Engineer: The target is an Imm41 family immunity protein from Moraxellaceae.

Target sequence: MVDIEYNECNEIFFGIDSFNYFLEEENLWNVEKYWKLEYFLIKLCANLEDEQVLHRELVANLYYLSFSINNLINSHKDTSDFYEIKNFNEDEADYCRDRLNYIMRILWGRIPFNSHDYMITSNPLIQKELNLSK

Starting binder sequence: GITWLDDNTLYERKRPTDTPPLVLDKLFKAVGAKPSPEEFAKAYAVLEAANDAAEEQDIDDYDIYLTKDDDGDYTLTVDVDGEDFDVTLDLD

The two are predicted to dock like this:
Amino acid sequence: MVDIEYNECNEIFFGIDSFNYFLEEENLWNVEKYWKLEYFLIKLCANLEDEQVLHRELVANLYYLSFSINNLINSHKDTSDFYEIKNFNEDEADYCRDRLNYIMRILWGRIPFNSHDYMITSNPLIQKELNLSK
Amino acid sequence: GITWLDDNTLYERKRPTDTPPLVLDKLFKAVGAKPSPEEFAKAYAVLEAANDAAEEQDIDDYDIYLTKDDDGDYTLTVDVDGEDFDVTLDLD
Repeated sequence: MVDIEYNECNEIFFGIDSFNYFLEEENLWNVEKYWKLEYFLIKLCANLEDEQVLHRELVANLYYLSFSINNLINSHKDTSDFYEIKNFNEDEADYCRDRLNYIMRILWGRIPFNSHDYMITSNPLIQKELNLSK
Repeated sequence: GITWLDDNTLYERKRPTDTPPLVLDKLFKAVGAKPSPEEFAKAYAVLEAANDAAEEQDIDDYDIYLTKDDDGDYTLTVDVDGEDFDVTLDLD
């Protein structure tokens, strides 16, 4: 039960095709992979909507995911740090970070999940789903 | 960046690094709008059609306008090298 969800999450969050792998290991900002990560997180929010208890390893991985993205963006912006992200666009990164933080609030249950939320429906992969159902 | 051309017309030049949701968010924030999912989908579809046209022609910079008419409706226009993609939006 939980092992299946954990294994799928771990590959999506940190696998070699993931947004975080490219950011951490290749120092490369890939916004298309960010949208895929966010799409998965949105689906996770929907699946966990009524859950009162989360698997500890899932929580640890979600924490690290969010912490790592925020920390690396901050390191790039810090002129006293030699870390540099390739293909970096500051406005885009700030926008994605704000979105990620909002999605995480839904995931932790601070905000209820709403499939009509502008922040959810504006995800490009959600948009493709909505257009196909028309 | 985003610029007011007059009291009713907002302008933005899309760059290759700008993601479509960010482009639209900047425009809607500037006019103080929160579109419904249906209105956002209309705007997104126009931008996607414009992006497809631009990609086919190897064009990676184009003009985007958001114009308020006398009735208070907005029209999103994307001009890709003279080809216009537009939609009227109800942003109330």

Analyst: All structures and outcomes here are computed predictions, plausible but unconfirmed by measurement.

Engineer: What does p.Pro37Tyr do in the binder's second helix?

Analyst: Predicted binding is essentially unchanged, so the starting binder remains the parent sequence. Proline rests against target His116 and Thr121, and tyrosine keeps both while reaching target Leu130. Binder Pro21 loses a backbone hydrogen bond to target Tyr95, which may offset that gain.

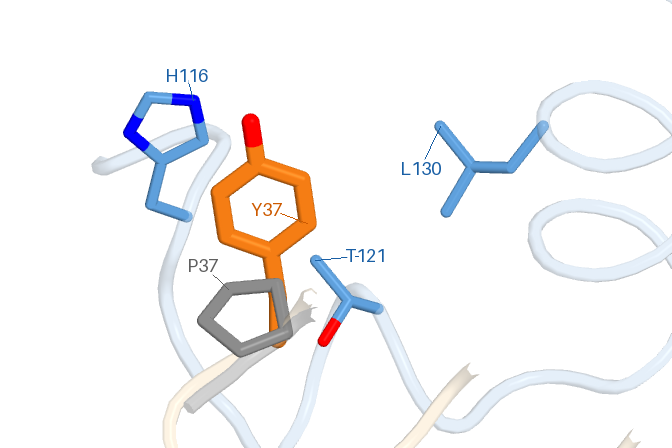
The swap p.Pro37Tyr, with the old side chain gray, the new one orange, and target His116, Thr121 and Leu130 blue. Each close-up shows one of several predicted models, with close polar atoms joined by dashes; the discussion ignores those that don't recur across predictions.

Engineer: And p.Lys26Phe, in the first helix?

Analyst: This design is predicted to bind more weakly. Lysine forms a salt bridge with target Asp91, whereas phenylalanine only lies against it, probably a poor trade beside a carboxylate. The hydrogen bond from binder Asp25 to target Tyr118 also disappears.

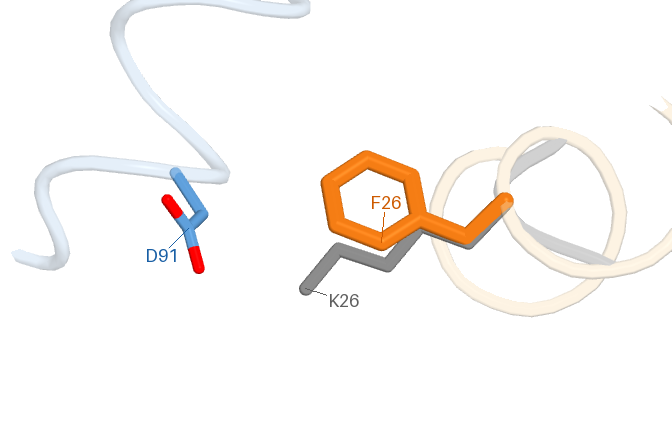
The swap p.Lys26Phe beside target Asp91.

Engineer: What about p.Thr19Lys, in the loop before that helix?

Analyst: The predicted effect is strongly negative. Threonine nestles against target Val31 and Glu92 and hydrogen-bonds to Trp35. With lysine, the binder cannot be placed reliably, perhaps because a long, charged side chain fits badly where a short one sat.

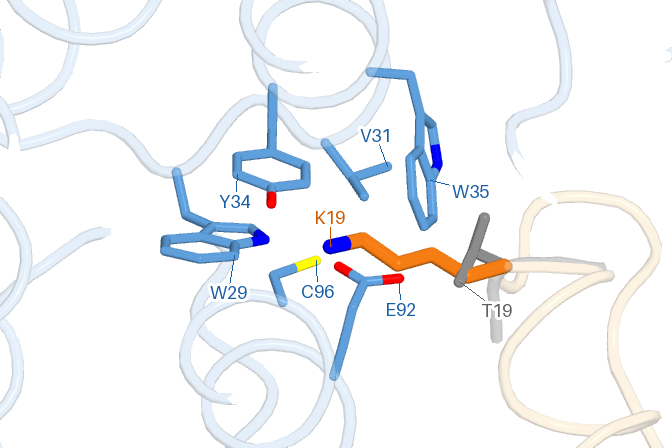
The swap p.Thr19Lys, overlaid on the parent pose near target Val31, Trp35 and Glu92.

Engineer: How does p.Leu22Asp + p.Phe40Leu fare, with a swap in each of those helices?

Analyst: It is predicted to destabilize the complex greatly. In the parent sequence, Leu22 touches target Asp91, Glu92 and Tyr95, while Phe40 meets target Tyr118, Ser122 and Gln127. The new arrangement is uncertain. Aspartate may repel the acidic pair and leucine may underfill the ring's space, but their effects cannot be separated.

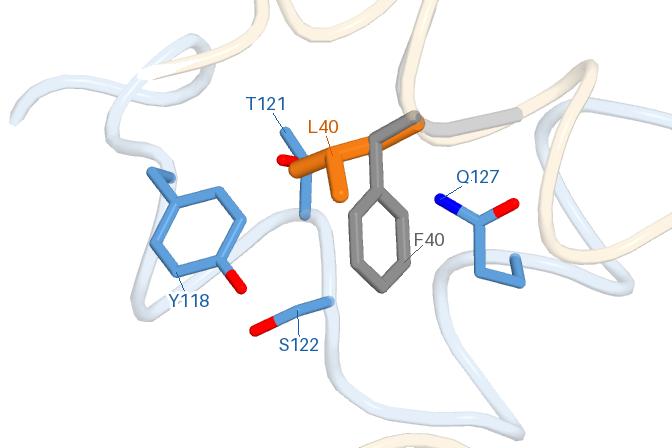
The swap p.Phe40Leu, overlaid on the parent pose near target Tyr118, Ser122 and Gln127.

Engineer: What happens with p.Tyr44Arg, further along the second helix?

Analyst: The binder is predicted to bind far more weakly. Its tyrosine lies against target Pro124 and Gln127, and no dependable pose emerges with arginine. Aromatic rings often stack well on proline, so a flexible, charged replacement plausibly gives up that fit.

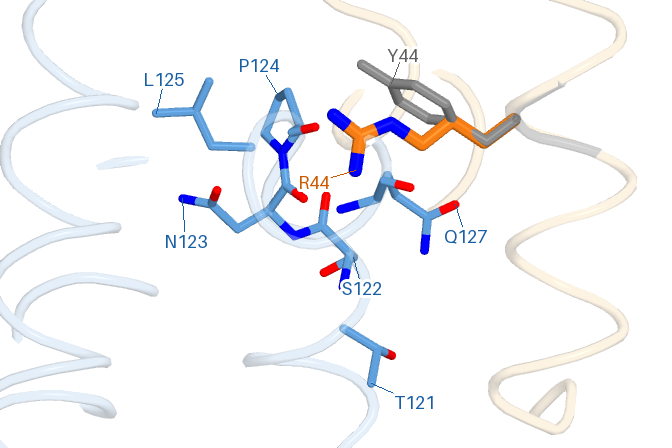
The swap p.Tyr44Arg, overlaid on the parent pose near target Pro124 and Gln127.

Engineer: And p.Thr19Val + p.Phe40His?

Analyst: The pair has a large negative predicted effect, and the binding geometry is unresolved. Valine keeps threonine's shape but lacks a hydroxyl to bond with target Trp35. Histidine offers target Tyr118 a smaller, more polar ring than phenylalanine. Either swap could be responsible.

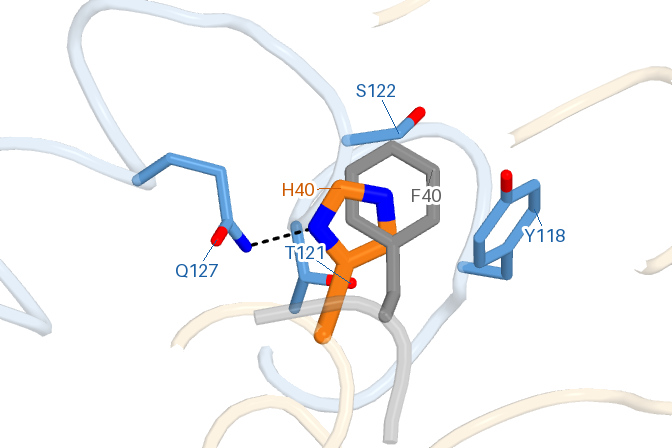
The swap p.Phe40His with target Tyr118, Thr121, Ser122 and Gln127.

Engineer: What about p.Pro21Gly + p.Lys26Leu, both in the first helix?

Analyst: Much weaker binding is predicted, with no trustworthy placement. Binder Pro21 normally fits against target Trp35, Tyr95 and Pro124. Glycine removes that ring and may loosen the helix, while leucine cannot form lysine's salt bridge to target Asp91. Each swap's share is unknown.

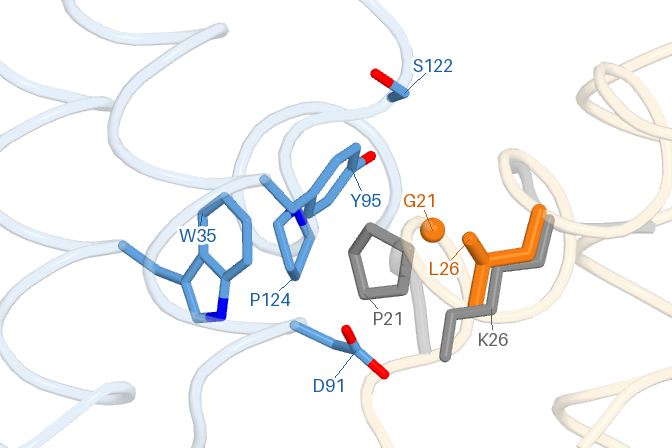
The swaps p.Pro21Gly + p.Lys26Leu with target Trp35, Asp91, Tyr95 and Pro124.

Engineer: What does p.Ala41Arg do in the second helix?

Analyst: It is predicted to destabilize the complex, so the parent sequence is still the starting one. Alanine only grazes target Gln127, Asn131 and Lys134. Arginine may be too bulky there, though the modelled pose is too uncertain to tell.

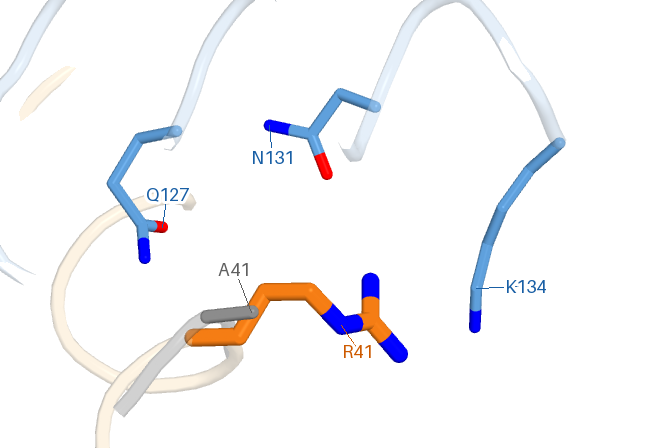
The swap p.Ala41Arg near target Gln127, Asn131 and Lys134.

Engineer: And p.Asp25Asn, in the first helix?

Analyst: This design is predicted to bind far more tightly and becomes the parent sequence. Asparagine stays against target Tyr95 but drops aspartate's hydrogen bond to Tyr118, and binder Pro21 loses its contacts with target Tyr95. Meanwhile, binder Arg15 and Asp18 gain hydrogen bonds to target Asn89, although Asp18 also approaches the like-charged target Glu92. Those loop bonds, and shedding a negative charge near an acidic surface, may outweigh the losses.

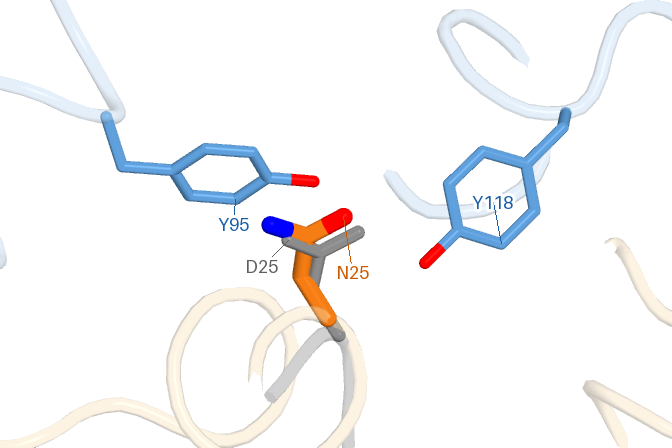
The swap p.Asp25Asn with target Tyr95 and Tyr118.

Engineer: How does p.Ala41Ser fare on that background?

Analyst: The predicted effect is positive, and the swap is carried forward. Where alanine merely brushes target Gln127, serine hydrogen-bonds to it. A hydroxyl seems to suit this spot by reaching the amide with little added bulk.

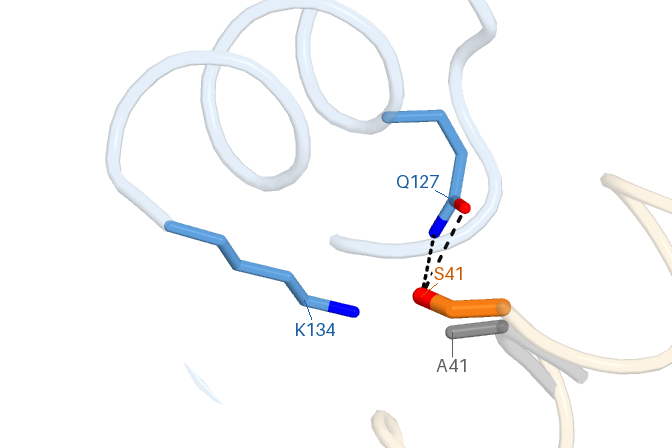
The swap p.Ala41Ser near target Gln127 and Lys134.

Engineer: What about p.Phe28Asn + p.Phe40Tyr?

Analyst: Together they are predicted to destabilize the complex severely. Binder Phe28, in the first helix, hardly reaches target Tyr118, whereas asparagine hydrogen-bonds to it. Binder Tyr40 keeps phenylalanine's partners. In the binder's loop, Arg15 loses its bond to target Asn89, Thr19 leaves target Val31, and Asp18 parts from target Glu92. This design alone cannot show which swap does the damage.

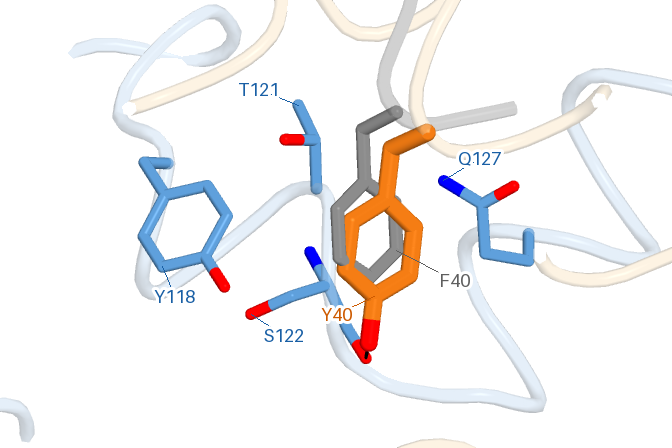
The swap p.Phe40Tyr with target Tyr118, Thr121, Ser122 and Gln127.

Engineer: And p.Phe40Tyr alone?

Analyst: It too is predicted to bind far more weakly, so this swap suffices for a large loss. Either ring touches target Tyr118, Ser122 and Gln127, and only the like-charge approach of binder Asp18 to target Glu92 disappears. The contacts don't explain the result, though burying an unpaired hydroxyl is one possibility.

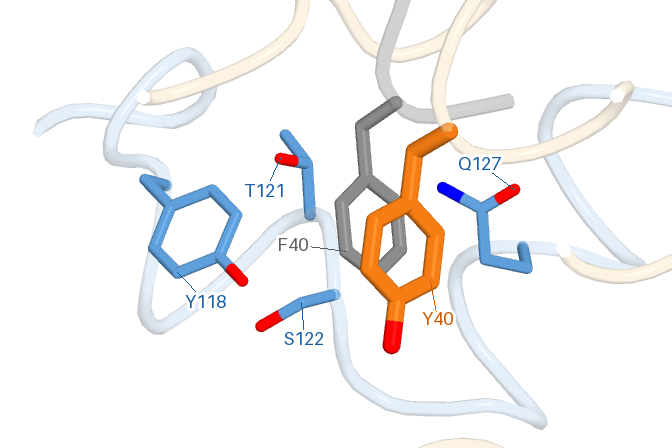
The swap p.Phe40Tyr on its own, among target Tyr118, Thr121, Ser122 and Gln127.

Engineer: What comes of p.Asn25Thr + p.Tyr44Leu?

Analyst: The predicted effect is sharply negative, and the binder finds no convincing position. Threonine replaces the asparagine facing target Tyr95, and its branching may strain the helix. Leucine removes the aromatic face from target Pro124 and Gln127. Neither explanation is isolated here.

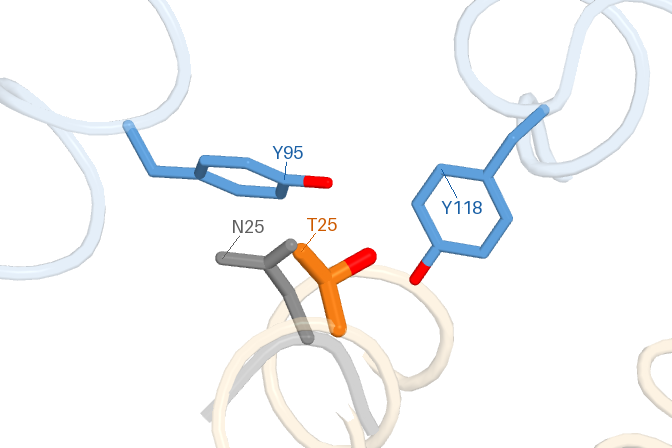
The swap p.Asn25Thr, overlaid on the parent pose near target Tyr95 and Tyr118.

Engineer: How about p.Leu22Phe?

Analyst: Predicted binding is much weaker. Phenylalanine retains leucine's contacts with target Asp91, Glu92 and Tyr95, and binder Thr19 gains packing against target Trp35. However, binder Arg15 loses its hydrogen bond to target Asn89 and its salt bridge to Asp91, and binder Lys26 no longer rests against that aspartate. The larger ring may displace these neighbors.

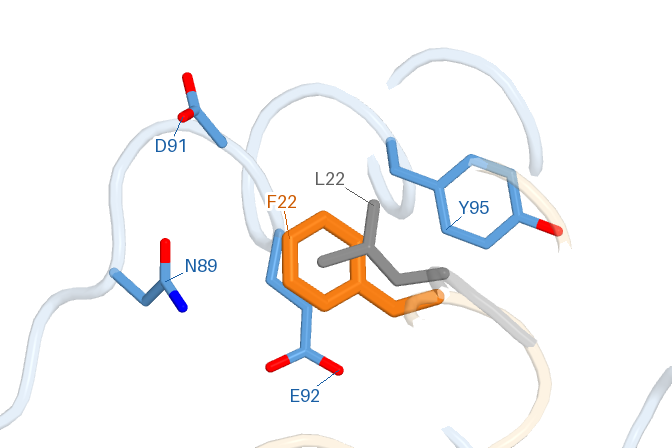
The swap p.Leu22Phe with target Asn89, Asp91, Glu92 and Tyr95.

Engineer: And p.Asn25Tyr + p.Pro37Val?

Analyst: These are predicted to stabilize the complex, and both enter the parent sequence. The partners are unchanged: binder position 25 meets target Tyr95, and position 37 meets target His116 and Thr121. Tyrosine might offer broader aromatic contact, or valine a better fit, but neither can take sole credit.

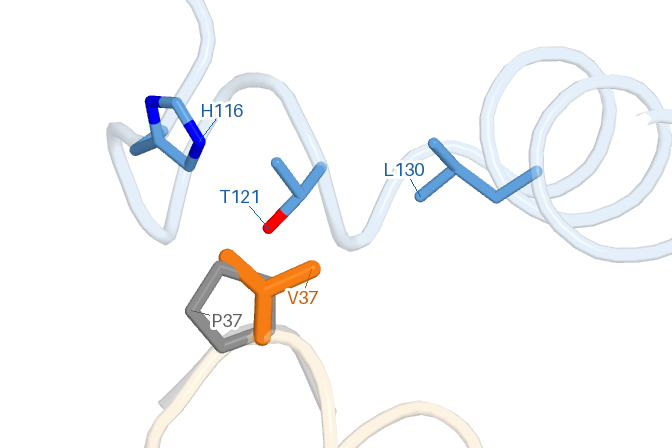
The swap p.Pro37Val near target His116, Thr121 and Leu130.

Engineer: What does p.Leu22Ala do?

Analyst: The design is predicted to bind far more weakly and is set aside. Alanine still touches target Tyr95 but misses leucine's other partners, Asp91 and Glu92. Binder Thr19 loses target Val31 and its hydrogen bond to Trp35, and binder Lys26 loses packing against target Asp91. Since phenylalanine also fares poorly, leucine's intermediate size seems to matter.

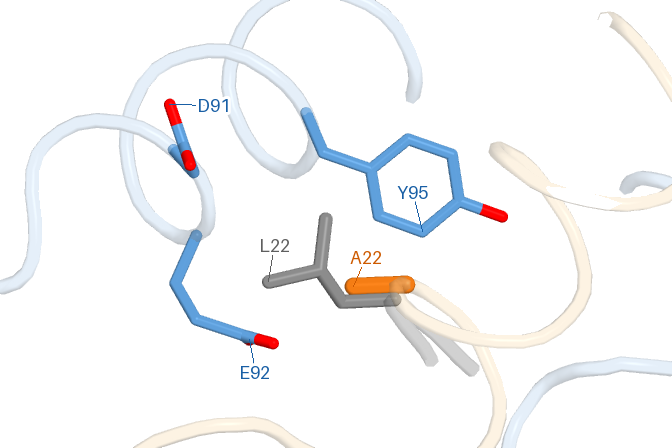
The swap p.Leu22Ala with target Asp91, Glu92 and Tyr95.

Engineer: Which design is best overall?

Analyst: The one carrying p.Asp25Tyr + p.Pro37Val + p.Ala41Ser, which is predicted to bind far more tightly than the starting binder.

Its sequence: GITWLDDNTLYERKRPTDTPPLVLYKLFKAVGAKPSVEEFSKAYAVLEAANDAAEEQDIDDYDIYLTKDDDGDYTLTVDVDGEDFDVTLDLD

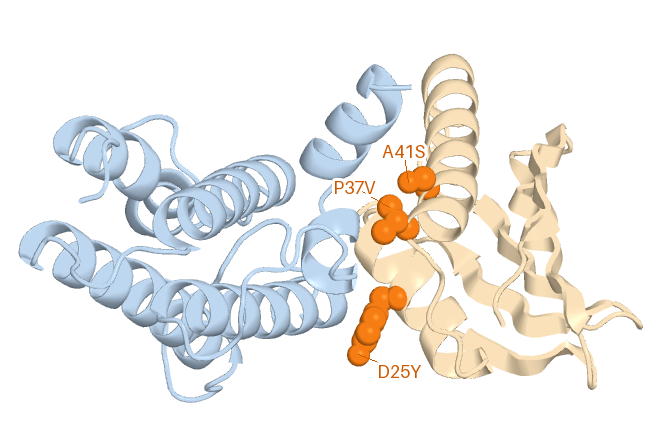
The final complex, with the target pale blue, the binder pale orange, and side chains that differ from the start as orange spheres.

Engineer: So what does this target want from a binder?

Analyst: Around target Asp91, Glu92 and Tyr95, the predictions favor leucine at binder position 22, a positive lysine at 26, and a neutral residue such as asparagine or tyrosine at 25. Nearby, they favor compact Thr19 and probably Pro21 against target Trp35, with binder Arg15, Thr17 and Asp18 hydrogen-bonding to target Asn89.

On the binder's second helix, they favor Phe40 against target Tyr118, aromatic Tyr44 against target Pro124, and a small hydrogen-bonding serine at 41 for target Gln127. Binder position 37 appears more tolerant.

They argue against lysine at binder position 19, alanine or phenylalanine at 22, phenylalanine at 26, an added hydroxyl at 40, and arginine at 41 or 44. Negative charge also looks best avoided at 25, and probably at 22.